The starting design is an 81-residue minibinder that lays the face of a four-stranded sheet, along with one loop, against a loop-rich surface of its target, the ferredoxin subunit of a non-heme iron oxygenase.

Target sequence: MARFIEVARVEDVAPGTATVVQVGAAELALVNVNGTFFAIDNECTHRGGFLGEGEINTDWSDWAIECPLHGSVFDVRTGEVLNPPAPTPVRTYPVEVDGGVVKVSTE

Starting design: GKVDIDIVYFPEEGNIVAKAKGEDALELLLKIKKILSSKAKSVELFPGYKGRDILIFDFDKEDVEKQIEVVKKILEILKNQ

The two are predicted to dock like this:
Amino acid sequence: MARFIEVARVEDVAPGTATVVQVGAAELALVNVNGTFFAIDNECTHRGGFLGEGEINTDWSDWAIECPLHGSVFDVRTGEVLNPPAPTPVRTYPVEVDGGVVKVSTE
Amino acid sequence: GKVDIDIVYFPEEGNIVAKAKGEDALELLLKIKKILSSKAKSVELFPGYKGRDILIFDFDKEDVEKQIEVVKKILEILKNQ
């Protein structure tokens, strides 16, 4: 059974924004795409820029998060690289929303 | 065609990033790379898939004068476009 841990309230993460959250020892980017939440590794695979401090780049899609350092773009649904320089995908994590609370599982 | 270009300088990391989009963006970044690559520790060009092309200059963090020199020269090249 996956263990889900509360990381945020829905009202604290506006649609179209991202934030940094902690889940145990893991640091993740929590991204709100039009009311749907996604969780990915916070560190860009290029040189460690924080994706939770990045912006959604709608030139690609509503699911495209852009690293604030060197402009790598990732798909928050799959973790895949949409634009370089990041060389490899980031991991994605299951998210549940229940009673206005956002929960994430790192297992 | 018109090129939309942003230059960002990261002094704490010792790097300069040029992010360009447009019909002639890759050509412009290649020109900048050819002119200035000998001034930096390394220079890498990342052609965009469908987004911006990215050019990164890396320096030793302590080489502040070289970093500033390259920023100024990039801006001079852009003025003459």

All structures and outcomes here are computed predictions, and none has been confirmed by experiment.

The binder's Phe10 rests on target Leu69, Val17 and Ile56 on target His70, and Phe46 on target Pro84 and Pro85. In the binder's loop, Tyr49 lies along target Leu82, Asn83 and Pro84, and Lys50 meets target Trp60. Binder Arg52 and Asp58 form salt bridges with target Glu66 and Arg47, respectively. Each step edits the running best, which is initially this design.

What follows from R52H with D58E? Predicted affinity is lower. Arg52 had a backbone hydrogen bond to target Asn83 besides its salt bridge, but the variant cannot be placed reliably. Histidine, shorter and mostly neutral, may be a poor partner for target Glu66, though the longer acid at 58 could also be responsible.

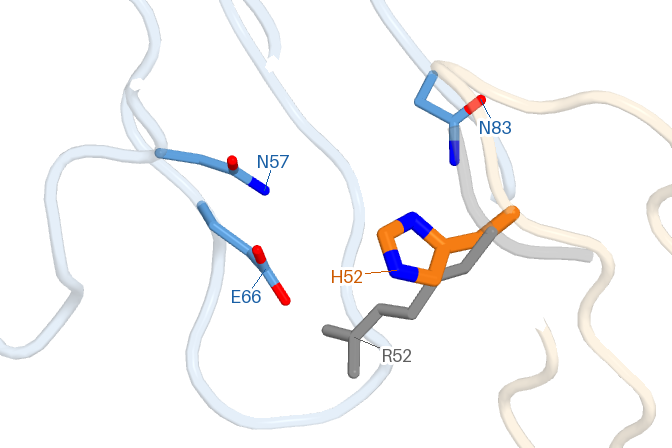
R52H near target Glu66 and Asn83, with the old side chain gray, the new one orange and target residues blue. Each close-up shows one of several predicted models, with close polar atoms joined by dashes; only those that persist from model to model count as bonds in the text.

How does Y49Q with L78A fare? It gives a predicted loss. Glutamine removes the ring that lay along target Leu82 to Pro84, while Leu78, in a binder helix, had no lasting target contact. The new pose is uncertain, leaving the cause open.

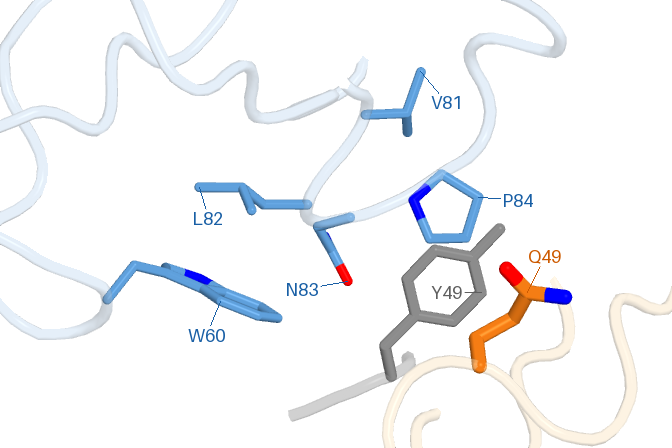
Y49Q beside target Leu82, Asn83 and Pro84.

What about R52K with D58E? This step is a predicted loss, with no dependable pose. Both charges are preserved, so the salt bridges to target Glu66 and Arg47 may depend on side-chain shape and reach. D58E accompanies both edits of Arg52 and could account for both losses.

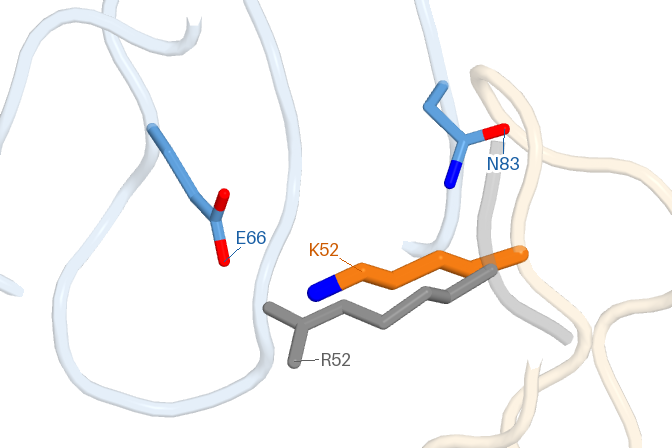
R52K overlaid on the earlier pose, with target Glu66 and Asn83.

What do E13D and Y49N do together? Predicted affinity is higher, and this becomes the running best. Asn49 gives up the tyrosine's packing but keeps the backbone hydrogen bond to target Asn83. Asp13 only grazes target Leu69, and binder Asn15 gains a hydrogen bond to target His70. The ring at 49 appears dispensable, though neither edit can take sole credit.

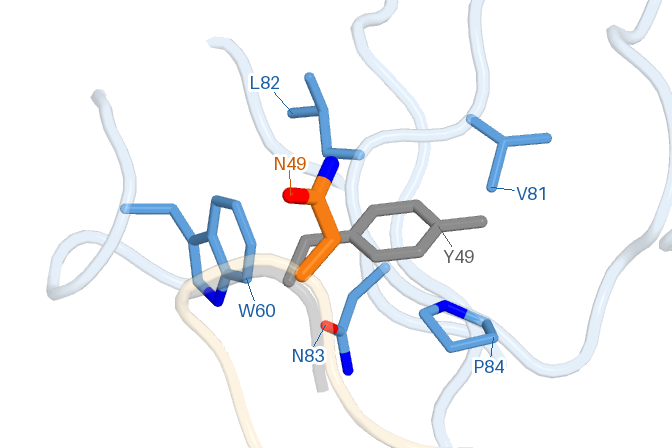
Y49N with target Trp60, Leu82, Asn83 and Pro84.

Where do D13R and I54S lead? They bring a large predicted loss. Ile54 had been resting on target Pro85, and the variant has no trustworthy placement. Serine removes nonpolar surface and arginine reverses a charge at the interface edge; either could be costly.

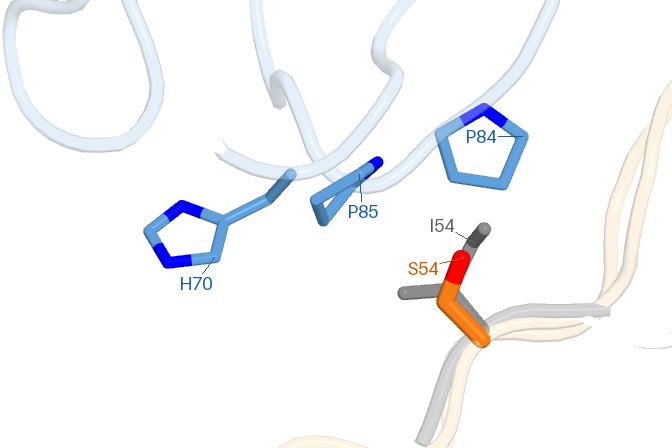
I54S overlaid on the earlier pose, with target His70, Pro84 and Pro85.

How does the design respond to F10N with D13E? Predicted affinity is much lower. The phenyl ring that covered target Leu69 is gone, and no clear binding arrangement emerges. Lost packing might matter in this particular background, but there are no reliable new contacts to confirm it.

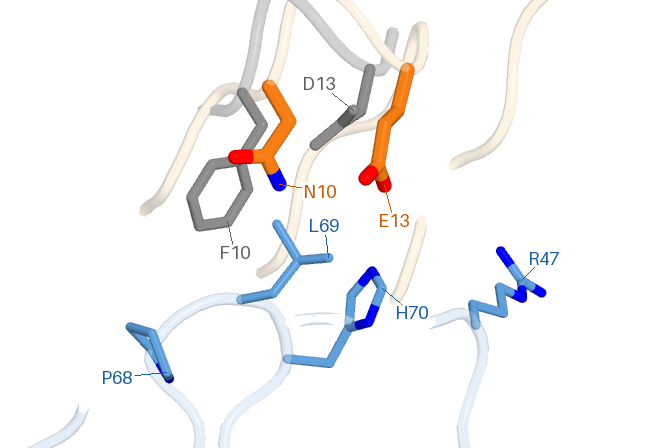
F10N and D13E near target Pro68, Leu69 and His70.

What is the effect of K19F with E44Q? The predicted loss is large. In the running best, Lys19 pairs with target Glu66, whereas Glu44 has no regular partner on the target. Phenylalanine cannot form that salt bridge, making it the likelier culprit, although the variant's pose is unresolved.

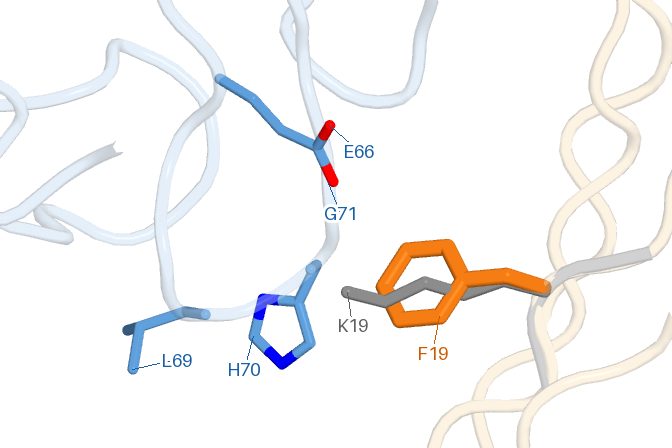
K19F overlaid on the earlier pose, with target Glu66, His70 and Gly71.

What happens when F10N comes with N15D? The result is a predicted gain, and both edits are carried forward. Asn10 still lies against target Leu69 and adds a hydrogen bond to its backbone. Asp15 keeps the hydrogen bond to target His70, and its new charge makes a salt bridge with target Arg47. Elsewhere, binder Asp13 hydrogen-bonds to target His70, Lys21 pairs with target Asp59, and Asn49 meets target Trp60. Since F10N was also part of a large loss, its value seems to depend on its neighbours, plausibly the acid at 15.

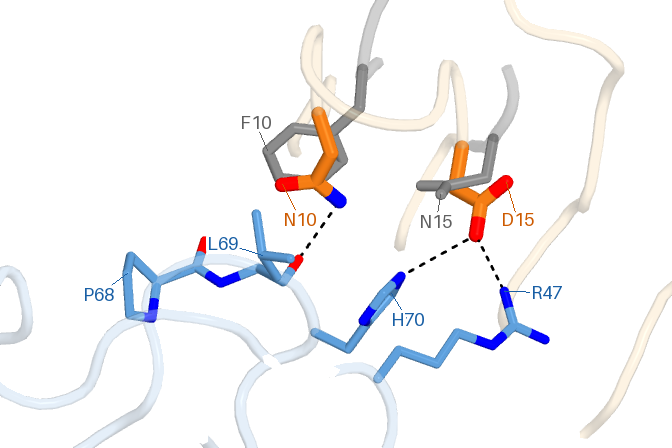
F10N and N15D with target Arg47, Leu69 and His70.

How do V8I and D13E compare with that design? Predicted affinity is higher, so the running best takes both. Glu13 trades the hydrogen bond to target His70 for packing on target Leu69, and Ile8 brushes target Pro68 and Leu69, where valine had no consistent contact. Binder Asp15 also settles against target His70. The extra carbon in each side chain may improve the fit around this loop. Asn10 and Glu13, unfavourable together earlier, are now accommodated alongside Asp15 and Ile8.

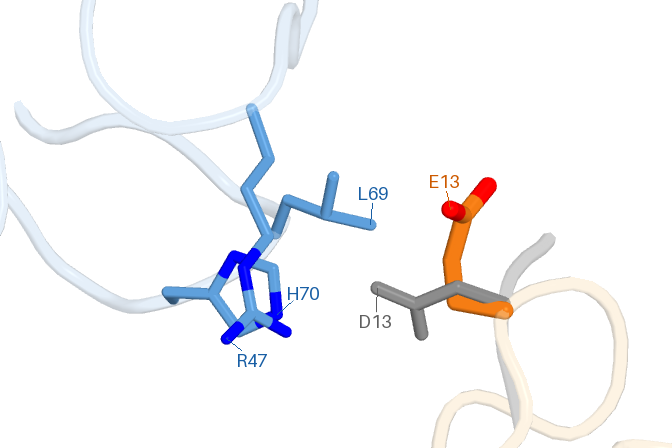
D13E near target Arg47, Leu69 and His70.

What comes of F46Y with D58E? A large predicted loss follows. Tyr46 still covers target Pro84 and Pro85, and Glu58 still pairs with target Arg47, but binder Asp15 loses its bridge to that arginine. The longer acid may disturb an arrangement in which two aspartates share one partner, though the new hydroxyl at 46 cannot be excluded.

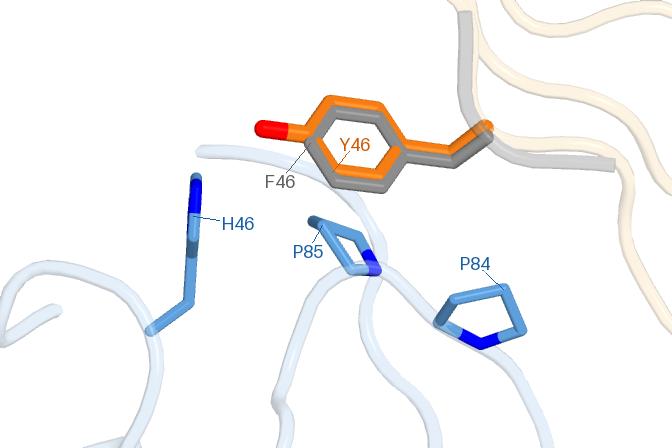
F46Y beside target His46, Pro84 and Pro85.

How does P47E with N49M turn out? Predicted affinity is far lower. Asn49 had touched target Trp60 and hydrogen-bonded to the backbone of target Leu82; methionine exchanges these for packing on target Leu82 and Pro84. Position 47 remains marginal, binder Ile54 leaves target Gly71, and binder Glu44 gains a bridge to target Arg47. The cost may come from the missing amide or from loosening a loop that proline had stiffened.

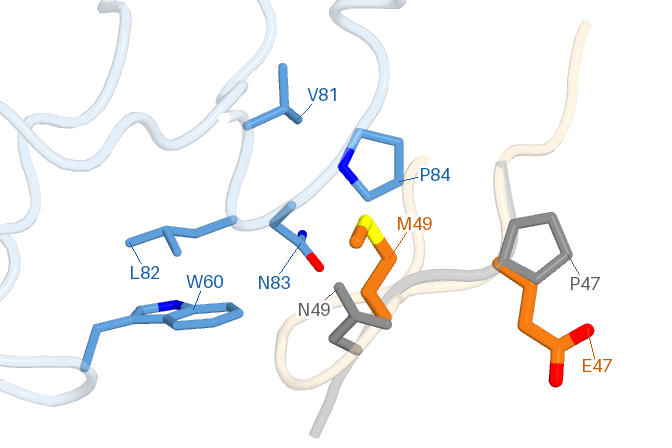
P47E and N49M with target Trp60, Leu82 and Pro84.

What do D15E and I54A change? They produce a large predicted loss. Glu15 makes the same kinds of contact as aspartate, but Ala54 loses target Gly71 and only skims target His70. Binder Asn10 loses its hydrogen bond to target Leu69, Glu13 its packing there, and Phe46 its contact with target Pro84. Such scattered losses suggest that a longer acid, a smaller nonpolar residue, or both, shift how the sheet sits.

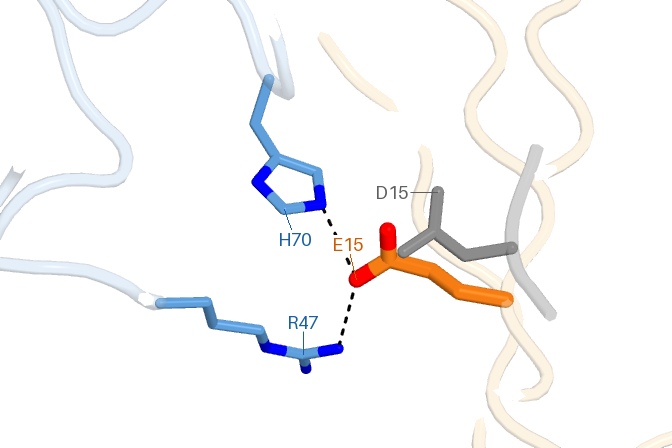
D15E with target Arg47 and His70.

What if the edits are N10Y and V71I? Predicted affinity is much lower. Tyr10 stays against target Leu69 and hydrogen-bonds to the backbone of both it and target Pro68, while binder position 71 makes no stable contact before or after. Binder Asp15 loses its packing on target His70, but the contacts do not readily explain so large a drop.

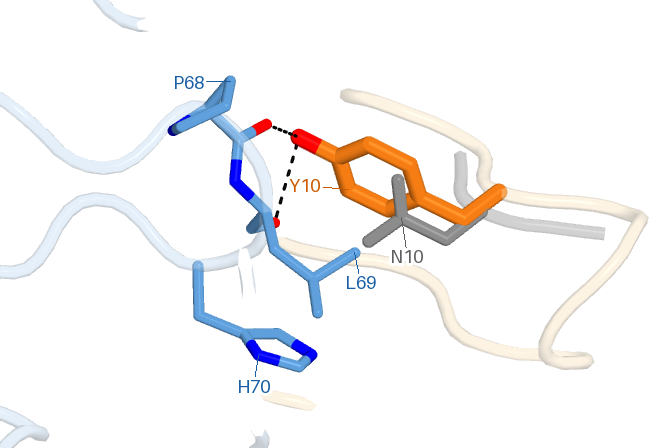
N10Y beside target Pro68, Leu69 and His70.

How does N49G with D58F perform? This step gives a large predicted loss. Gly49 retains only the backbone hydrogen bond to target Asn83, dropping target Trp60 and Leu82. Phe58 lies against target Arg47 but cannot offset its charge, and binder Asp15 loses its bridge there too. Leaving the arginine without either bridge probably hurts, as may the more flexible loop.

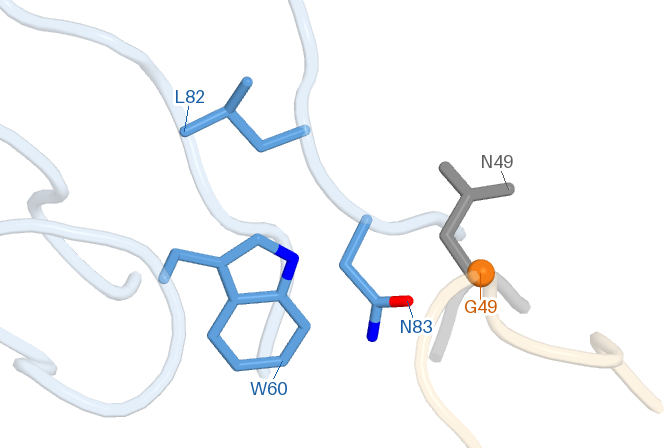
N49G near target Trp60, Leu82 and Asn83.

What results from D15Y with K50D? Predicted affinity is far lower, and the binder's position becomes uncertain. Tyrosine removes the acid that engaged target Arg47 and His70. Aspartate replaces the long lysine that lay on target Trp60 and puts negative charge in the vicinity of target Asp59. Either change could explain the result.

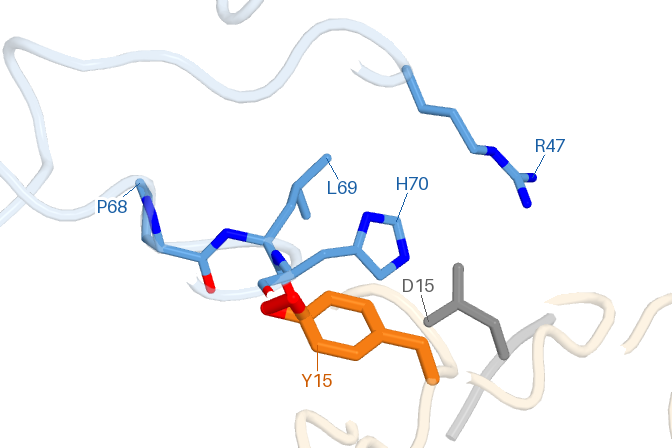
D15Y with target Arg47, Leu69 and His70.

Where do I8L and N49F leave the design? There is a predicted loss, and the running best stands. Leu8, like isoleucine, only brushes the target. Phe49 spreads over target Val81 to Pro84 but gives up target Trp60 and the hydrogen bond to target Leu82. Binder Lys50 also leaves that tryptophan, Arg52 switches from target Asp59 to Glu66, and Ile54 moves from target Gly71 to Pro85. Broader packing apparently does not repay the rearrangement.

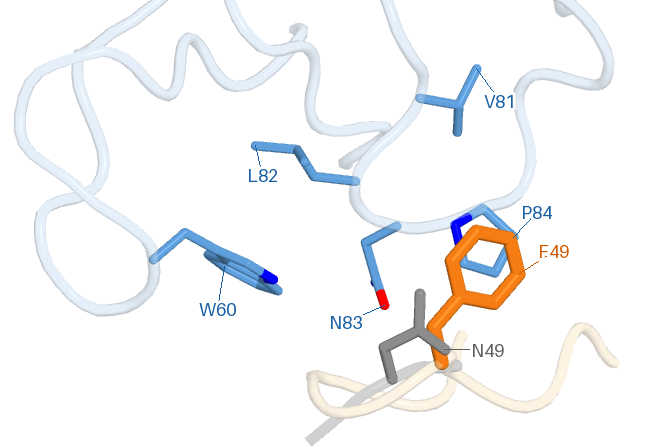
N49F among target Trp60, Val81, Leu82, Asn83 and Pro84.

The best design overall is the one reached with V8I and D13E, and its predicted affinity is far higher than that of the start. It carries V8I, F10N, N15D and Y49N, with position 13 back at glutamate, and its interface is modelled with confidence.

Final design: GKVDIDIIYNPEEGDIVAKAKGEDALELLLKIKKILSSKAKSVELFPGNKGRDILIFDFDKEDVEKQIEVVKKILEILKNQ

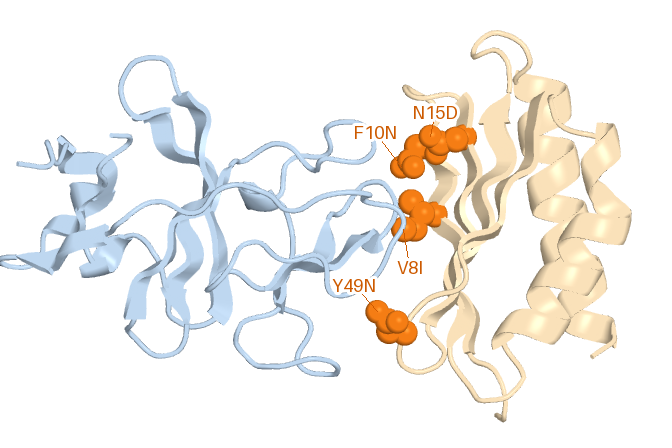
The final complex, with the target pale blue, the binder pale orange and side chains that differ from the start as orange spheres.

Against this target, the predictions favor short acids at binder positions 15 and 58, sharing target Arg47, with Asp15 also holding target His70. They favor asparagine at 49 and, alongside Asp15, at 10, where small amides reach the target backbone at Leu82 and Leu69, respectively. Nonpolar support comes from Val17 and Ile56 on target His70, Ile54 on target Gly71, and Phe46 on target Pro84 and Pro85, while the long chains of Glu13 and Lys50 rest on target Leu69 and Trp60. Basic residues meet the target's acids: Lys19 pairs with target Glu66, and Lys21 and Arg52 with target Asp59.

Because the edits came in pairs, the cautions are inferences. The predictions disfavor lengthening the two aspartates or making them aromatic, replacing Asn49 with glycine or a large nonpolar residue, putting tyrosine at 10, shrinking Ile54, and removing the positive charge at 19 or 50.